User: The target is a LysM domain-containing protein from Actinomycetes.

Target sequence: MGCLEGDLAPGHDQAHHGGNGSEEDTMVAPRLIEIRQPRHNDVIGKAFVIAGFGTGFEAVVLWKVLDNAGHTLGSGNIHGAGSMGVIHDFGNVVTLGNTPARGAHVTLQVFGDDPSGIHPPGPDLNLVRVTLFTALAGFKLYEVKSGDNLTKIAAQQGQNTTATDIFDANRDTIVNPNLIFPGQIFRVPLLS

Starting minibinder: MKKYELTDSDGEATAFFKDGFLVREDQKGEETYFPLAASYAFPNLETAAQHLFPDGIVEELPQ

Structure prediction before any mutation:
């Protein structure tokens, strides 16, 4: 069973590698809210899309972006989800308020409203770890070649991009920024 | 898959959806991915491309 088109549930088989961080959670049961974008380890800008499918109270799904210190960088509502167990696709462009200067690892929370107050922040909390570049204009996918290093890749493939920006955008695959291997595929953020 | 001709300040390119992103492919085949214009957030490729490239000209290419 692969991902399905339309208004019905895509599969839960998207690869998820639990990090040894203290914040991640592994989905073990069906949820009423699933996120299609952004995905774990995506790069995002100050404005980005939240897309998914699910059902929420009065067709509302809530979102919040937190930095690692727990400060809210943005929050809001997404309308267009289903209600009363009916599943709909939803999607909206959202914009953050207070954003750091460059690559920042942040957590997107997406969850259902709980008007009863019994289960704050609400049911079906989804956590997506992403890398925020406030000035993101886009990104490339670059395959590492023999003789590359991050400084060379940034100079040759980037736009106002540093080696540190590439490292920050690829913490899922780069442990040591001085040690990269041919065949690795990196997100190269392009900055305004 | 539908593709659109895009002409913007960076020149002529092709626009299409790939892996849920809007992609701009330049004349050299180099692809730039735009997370702002995910395919699930817009009703069609033309609308997504106009959102990202408001000063560009977007034309559907023959299939």
């Amino acid at each position: 069973m692969g991902c399905l088109e339309g208004d019905l549930a895509p599969g839960h088989d998207q690869a998820h590698h639990g990090g040894n961080g203290s914040e991640e959670d592994t989905m073990v049961a069906p949820r009423l809210i699933e996120i299609r974008q952004p995905r774990h380890n995506d790069v995002i800008g100050k404005a980005f899309v939240i897309a998914g499918f699910g059902t929420g109270f009065e067709a509302v799904v809530l979102w919040k972006v937190l930095d690692n210190a727990g400060h809210t960088l943005g929050s809001g509502n997404i309308h267009g989800a289903g209600s009363m167990g009916v599943i709909h696709d939803f999607g909206n462009v959202v914009t953050l308020g207070n954003t750091p200067a460059r690559g920042a690892h942040v957590t997107l929370q997406v969850f259902g409203d709980d008007p009863s107050g019994i289960h704050p922040p609400g049911p079906d909390l989804n956590l997506v770890r992403v890398t925020l570049f406030t000035a993101l204009a886009g990104f490339k996918l670059y395959e590492v070649k023999s003789g590359d290093n991050l400084t060379k890749i940034a100079a040759q493939q980037g736009q106002n991009t540093t080696a540190t920006d590439i490292f920050d955008a690829n913490r899922d695959t780069i442990v040591n920024p001085n040690l990269i291997f041919p065949g690795q595929i990196f997100r190269v953020p392009l900055l305004s | 898959m539908k593709k659109y001709e895009l002409t913007d300040s960076d020149g002529e390119a092709t626009a299409f959806f790939k892996d849920g992103f809007l992609v701009r492919e330049d004349q050299k085949g180099e692809e730039t991915y735009f997370p702002l214009a995910a395919s699930y957030a817009f009703p069609n490729l033309e609308t997504a491309a106009q959102h990202l490239f408001p000063d560009g000209i977007v034309e559907e290419l023959p299939q």

All structures and binding effects here are computed, not measured.

What does the binder edit Y40H do?

Model: Predicted affinity falls. Binder loop residue Y40 rests against target R36 and A51. With histidine, the model cannot place the binder reliably, so the larger tyrosine ring may be needed to cover this patch.

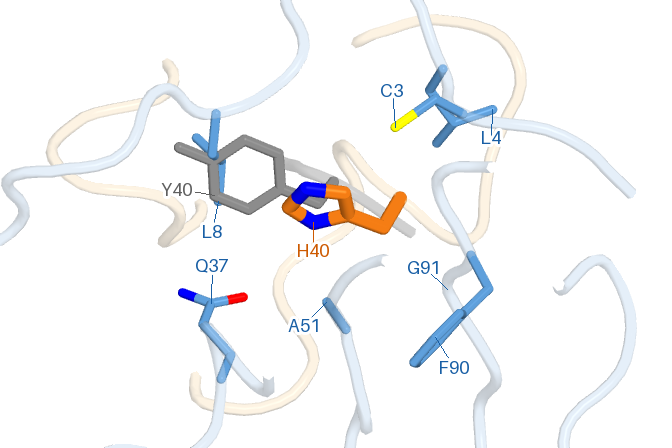
Y40H, with the old side chain gray, the new one orange and target residues, including Q37, A51 and F90, blue. The close-ups each come from a single predicted structure, whose polar contacts are dashed; a bond that most other predictions lack is treated as absent in the text.

User: What about Y33R?

Model: It brings a large predicted loss. Y33, on the binder's fourth strand, forms a backbone hydrogen bond with target F139 and lies against target F139 and L141. The arginine variant has no dependable pose, and a charge probably suits these nonpolar neighbours poorly.

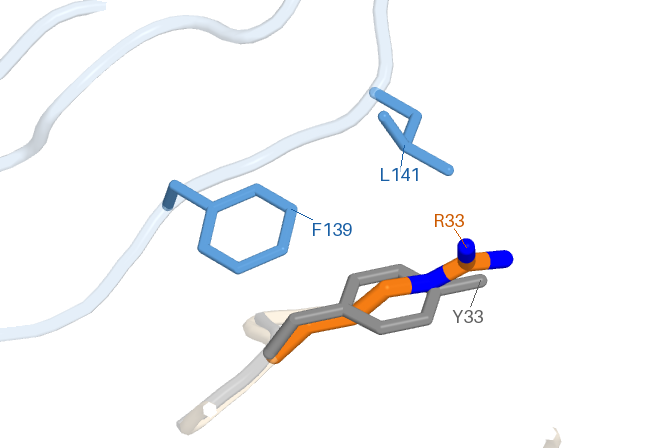
Y33R laid onto the earlier design's pose, with target F139 and L141.

User: And Y40Q?

Model: This variant underperforms the start in silico. Its placement is uncertain, leaving its contacts unknown, but flexible, polar glutamine may be a poor substitute for a broad ring against target R36 and A51.

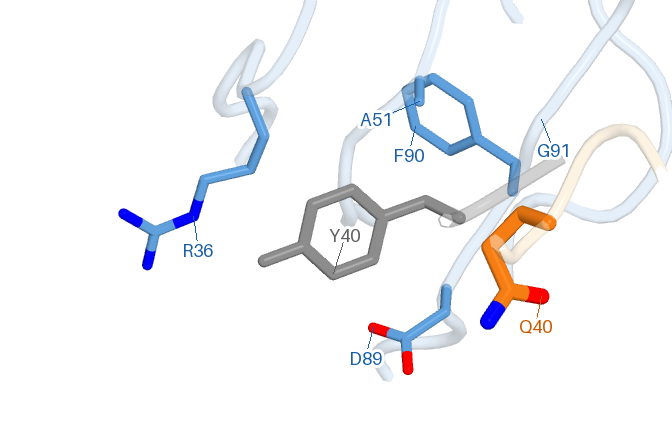
Y40Q near target R36, A51 and F90.

User: How does L36Y fare?

Model: Predicted affinity is about the same. In the binder's loop, leucine touches target A47 and V93. Tyrosine keeps A47 and trades V93 for target A137, hydrogen bonding to its backbone. The exchanges may cancel out, and the start remains the running best.

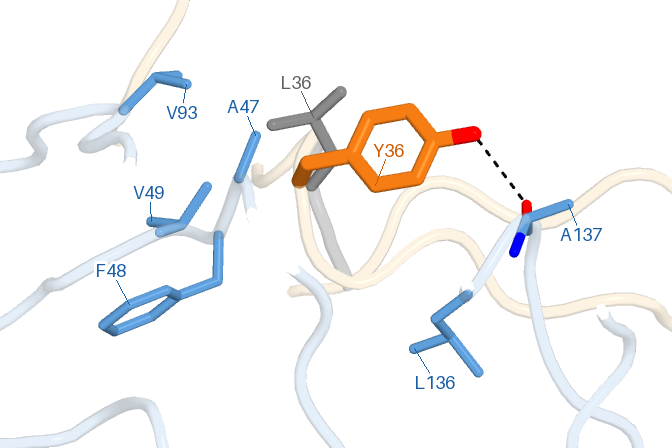
L36Y near target A47, V93 and A137.

User: What happens with F34Y?

Model: The model sees little difference, so F34 stays. On the binder's fourth strand it sits against target A137, while tyrosine only grazes A137 and G138. The added hydroxyl appears to offer nothing useful.

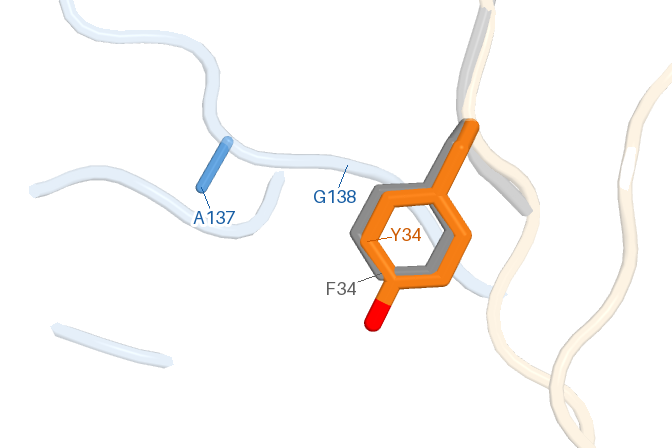
F34Y with target A137 and G138.

User: And A38S?

Model: Predicted affinity rises, making this the running best. Serine keeps alanine's contact from the binder's loop to target V49 and adds a hydrogen bond to target Q37. Nearby, binder P35 gains a backbone hydrogen bond with V49, and binder F42 meets target V93 as binder L36 leaves it. The small hydroxyl may help seat the whole loop.

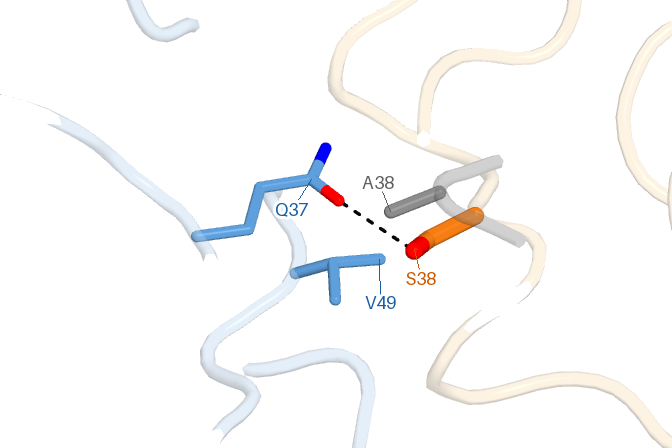
A38S with target Q37 and V49.

User: With S38 in place, what does Y33A do?

Model: The variant is far less likely to bind, by the model, and no reliable complex emerges. Alanine could in principle keep the backbone hydrogen bond, so the loss suggests that the ring's contact with target F139 and L141 matters.

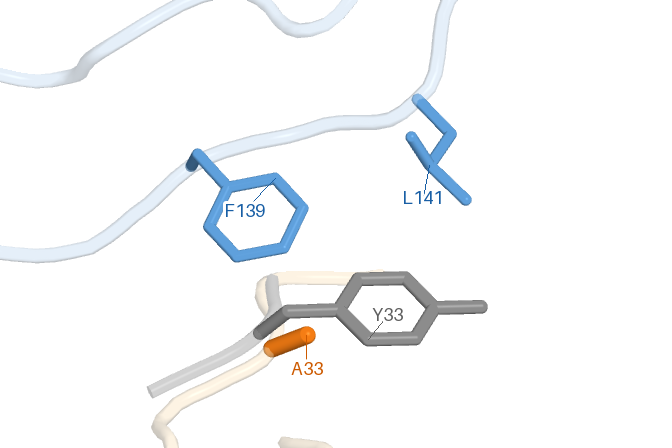
Y33A laid onto the earlier design's pose, with target F139 and L141.

User: What about Y33M?

Model: It is a poorer predicted binder than the running best. Methionine retains the backbone bond to target F139 and still touches F139 and L141. A long nonpolar side chain seems able to hold the pose, though probably less snugly than a flat ring.

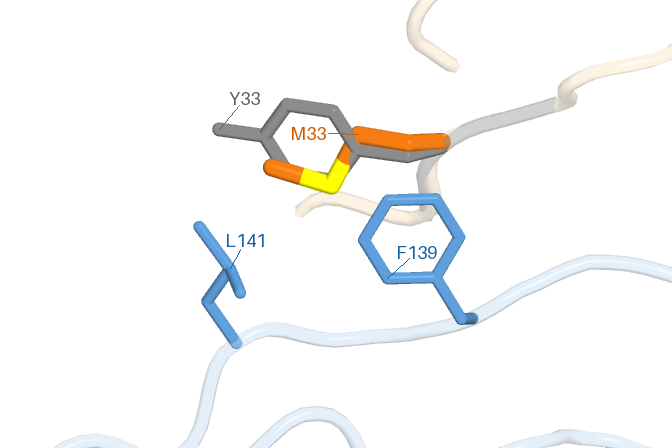
Y33M with target F139 and L141.

User: How does K28Q compare?

Model: Predicted binding is essentially unchanged, and the edit is not kept. Neither residue at this binder loop position makes lasting contact with the target, which may be why removing the charge matters little.

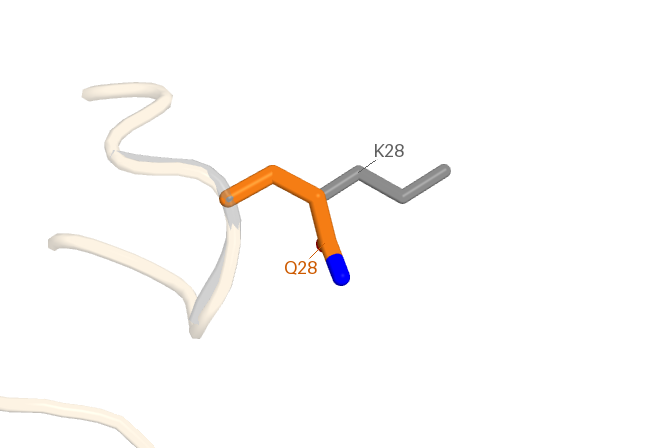
K28Q, with no target residue close enough to draw.

User: And A41S?

Model: This trial gives a predicted loss. Both residues sit in the binder's loop against target V49 and G91, so the contacts alone do not explain it. A hydroxyl may be costly to bury there without a hydrogen-bond partner.

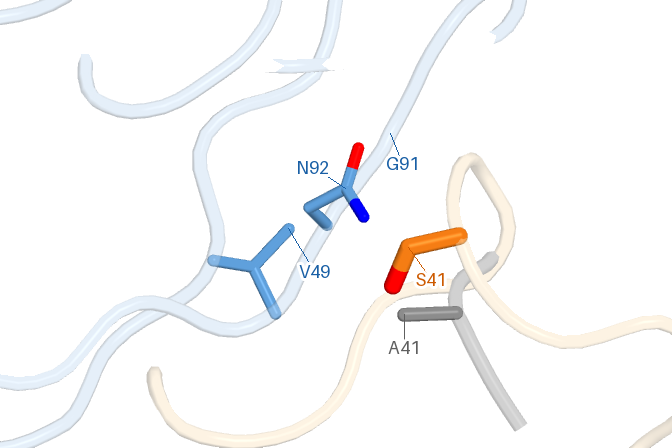
A41S with target V49, G91 and N92.

User: What does Y33Q do?

Model: Predicted affinity falls sharply. Where tyrosine lies against target F139 and L141, glutamine leaves the binder without a trustworthy pose. It is close to methionine in size, which suggests that this position needs nonpolar character as well as bulk.

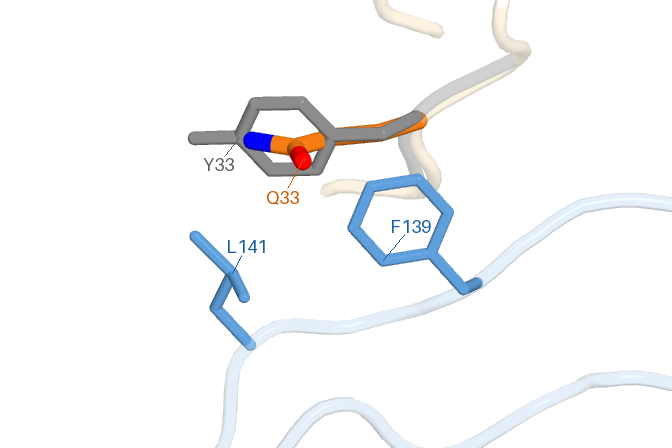
Y33Q laid onto the earlier design's pose, with target F139 and L141.

User: How about F21H?

Model: It underperforms in silico. F21, on the binder's third strand, leans on target F139, and so does histidine. The smaller, more polar ring is plausibly a poorer partner for that phenylalanine.

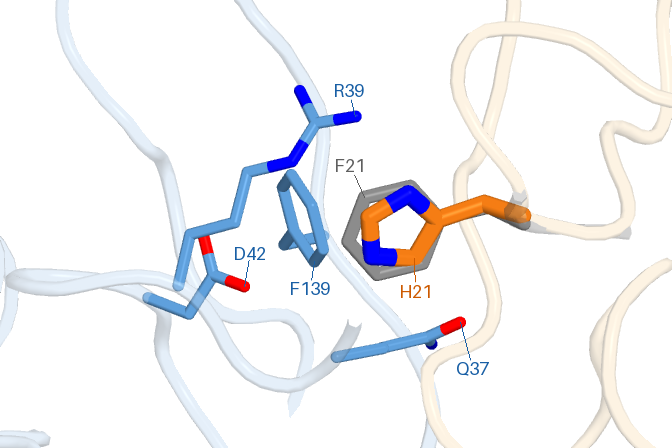
F21H with target Q37, R39, D42 and F139.

User: What happens with L36E?

Model: The result is a better predicted binder, and E36 joins S38 in the running best. Glutamate touches target A47 as leucine does, while binder P35 gains contact with target I44. No salt bridge appears for E36, so a subtle shift of the loop is one possible explanation.

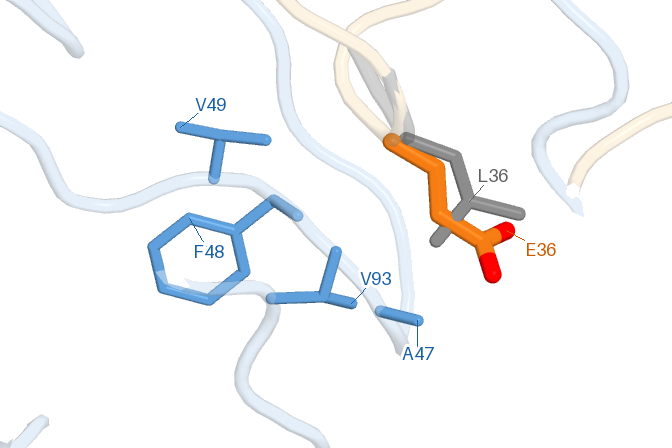
L36E with target A47, F48, V49 and V93.

User: And E5K/L45A?

Model: Together they outperform the running best in silico, and both carry forward. Position 5 is on the binder's first strand and position 45 on its first helix. Neither steadily touches the target before or after, so contacts do not explain the gain, and neither edit can be credited alone.

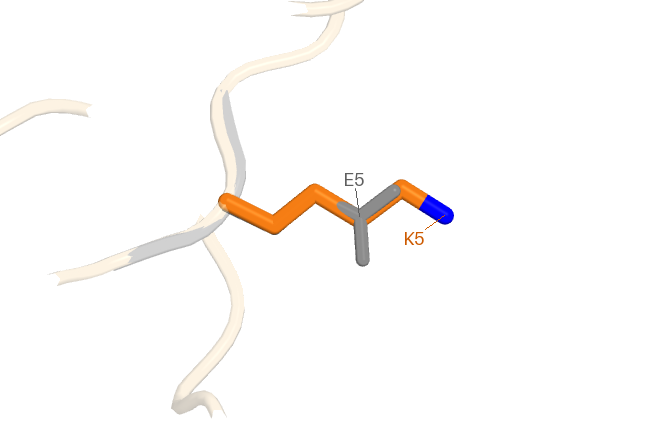
E5K, with no target residue close enough to draw.

User: What does F34Y do on this background?

Model: Predicted affinity holds about level, and F34 is retained. Either ring now lies against target A137 and G138. The variant also gains a hydrogen bond from the backbone of binder D19 to target R39, with no evident benefit.

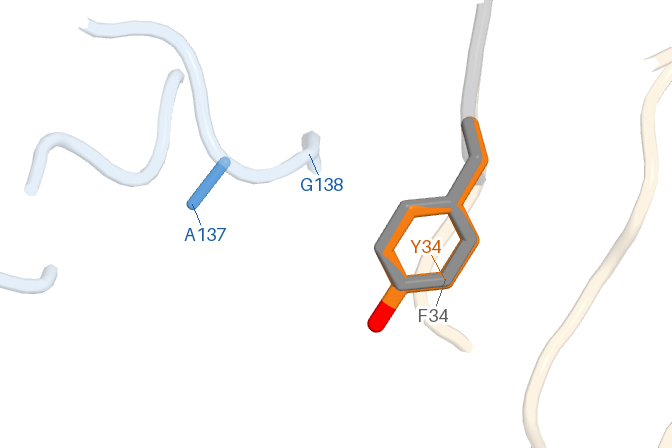
F34Y beside target A137 and G138.

User: And F34V?

Model: By the model, this variant is less likely to bind. Phenylalanine spans target A137 and G138, whereas valine just brushes A137. The short, branched side chain probably lacks the reach to cover these small residues.

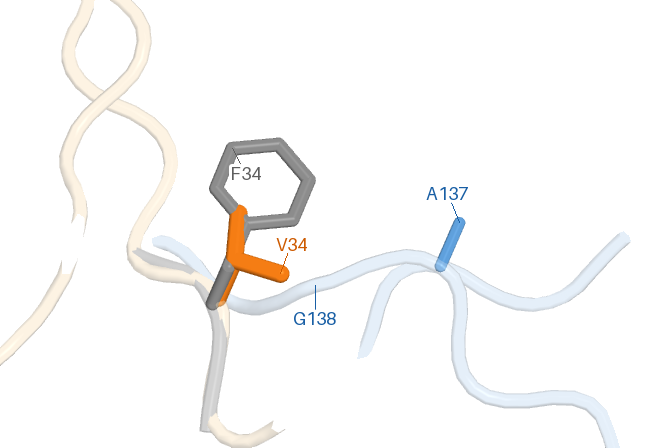
F34V with target A137 and G138.

User: Which design comes out best overall?

Model: The one carrying E5K/L36E/A38S/L45A. It is a far better predicted binder than the start, and its interface is modelled with confidence.

Final sequence: MKKYKLTDSDGEATAFFKDGFLVREDQKGEETYFPEASSYAFPNAETAAQHLFPDGIVEELPQ

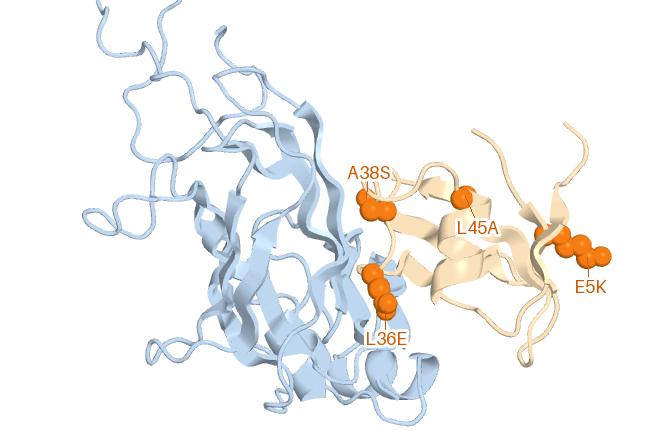
The final complex, with the target pale blue, the binder pale orange and side chains that differ from the start as orange spheres.

User: What does this target want from a binder?

Model: The predictions favor a binder strand paired with the target's backbone at F139 and supported by aromatic side chains. Binder Y33, against target F139 and L141, is the most sensitive position tested. Binder position 21 prefers phenylalanine to histidine, and position 34 takes phenylalanine or tyrosine over target A137 and G138.

In the binder's adjoining loop, they favor serine at 38 to hydrogen bond with target Q37, tyrosine at 40 against target R36, Q37 and A51, and alanine at 41 against target V49 and G91. With S38 present, glutamate is preferred to leucine at 36. Binder P35 and F42 add nonpolar contacts and binder E30 forms a salt bridge with target K140, though no trial varies them. Away from the interface, E5K/L45A is favored as a pair.

The predictions argue against tiny, charged or strongly polar replacements for binder Y33, and less severely against methionine. They also disfavor histidine or glutamine at 40, valine at 34 and serine at 41.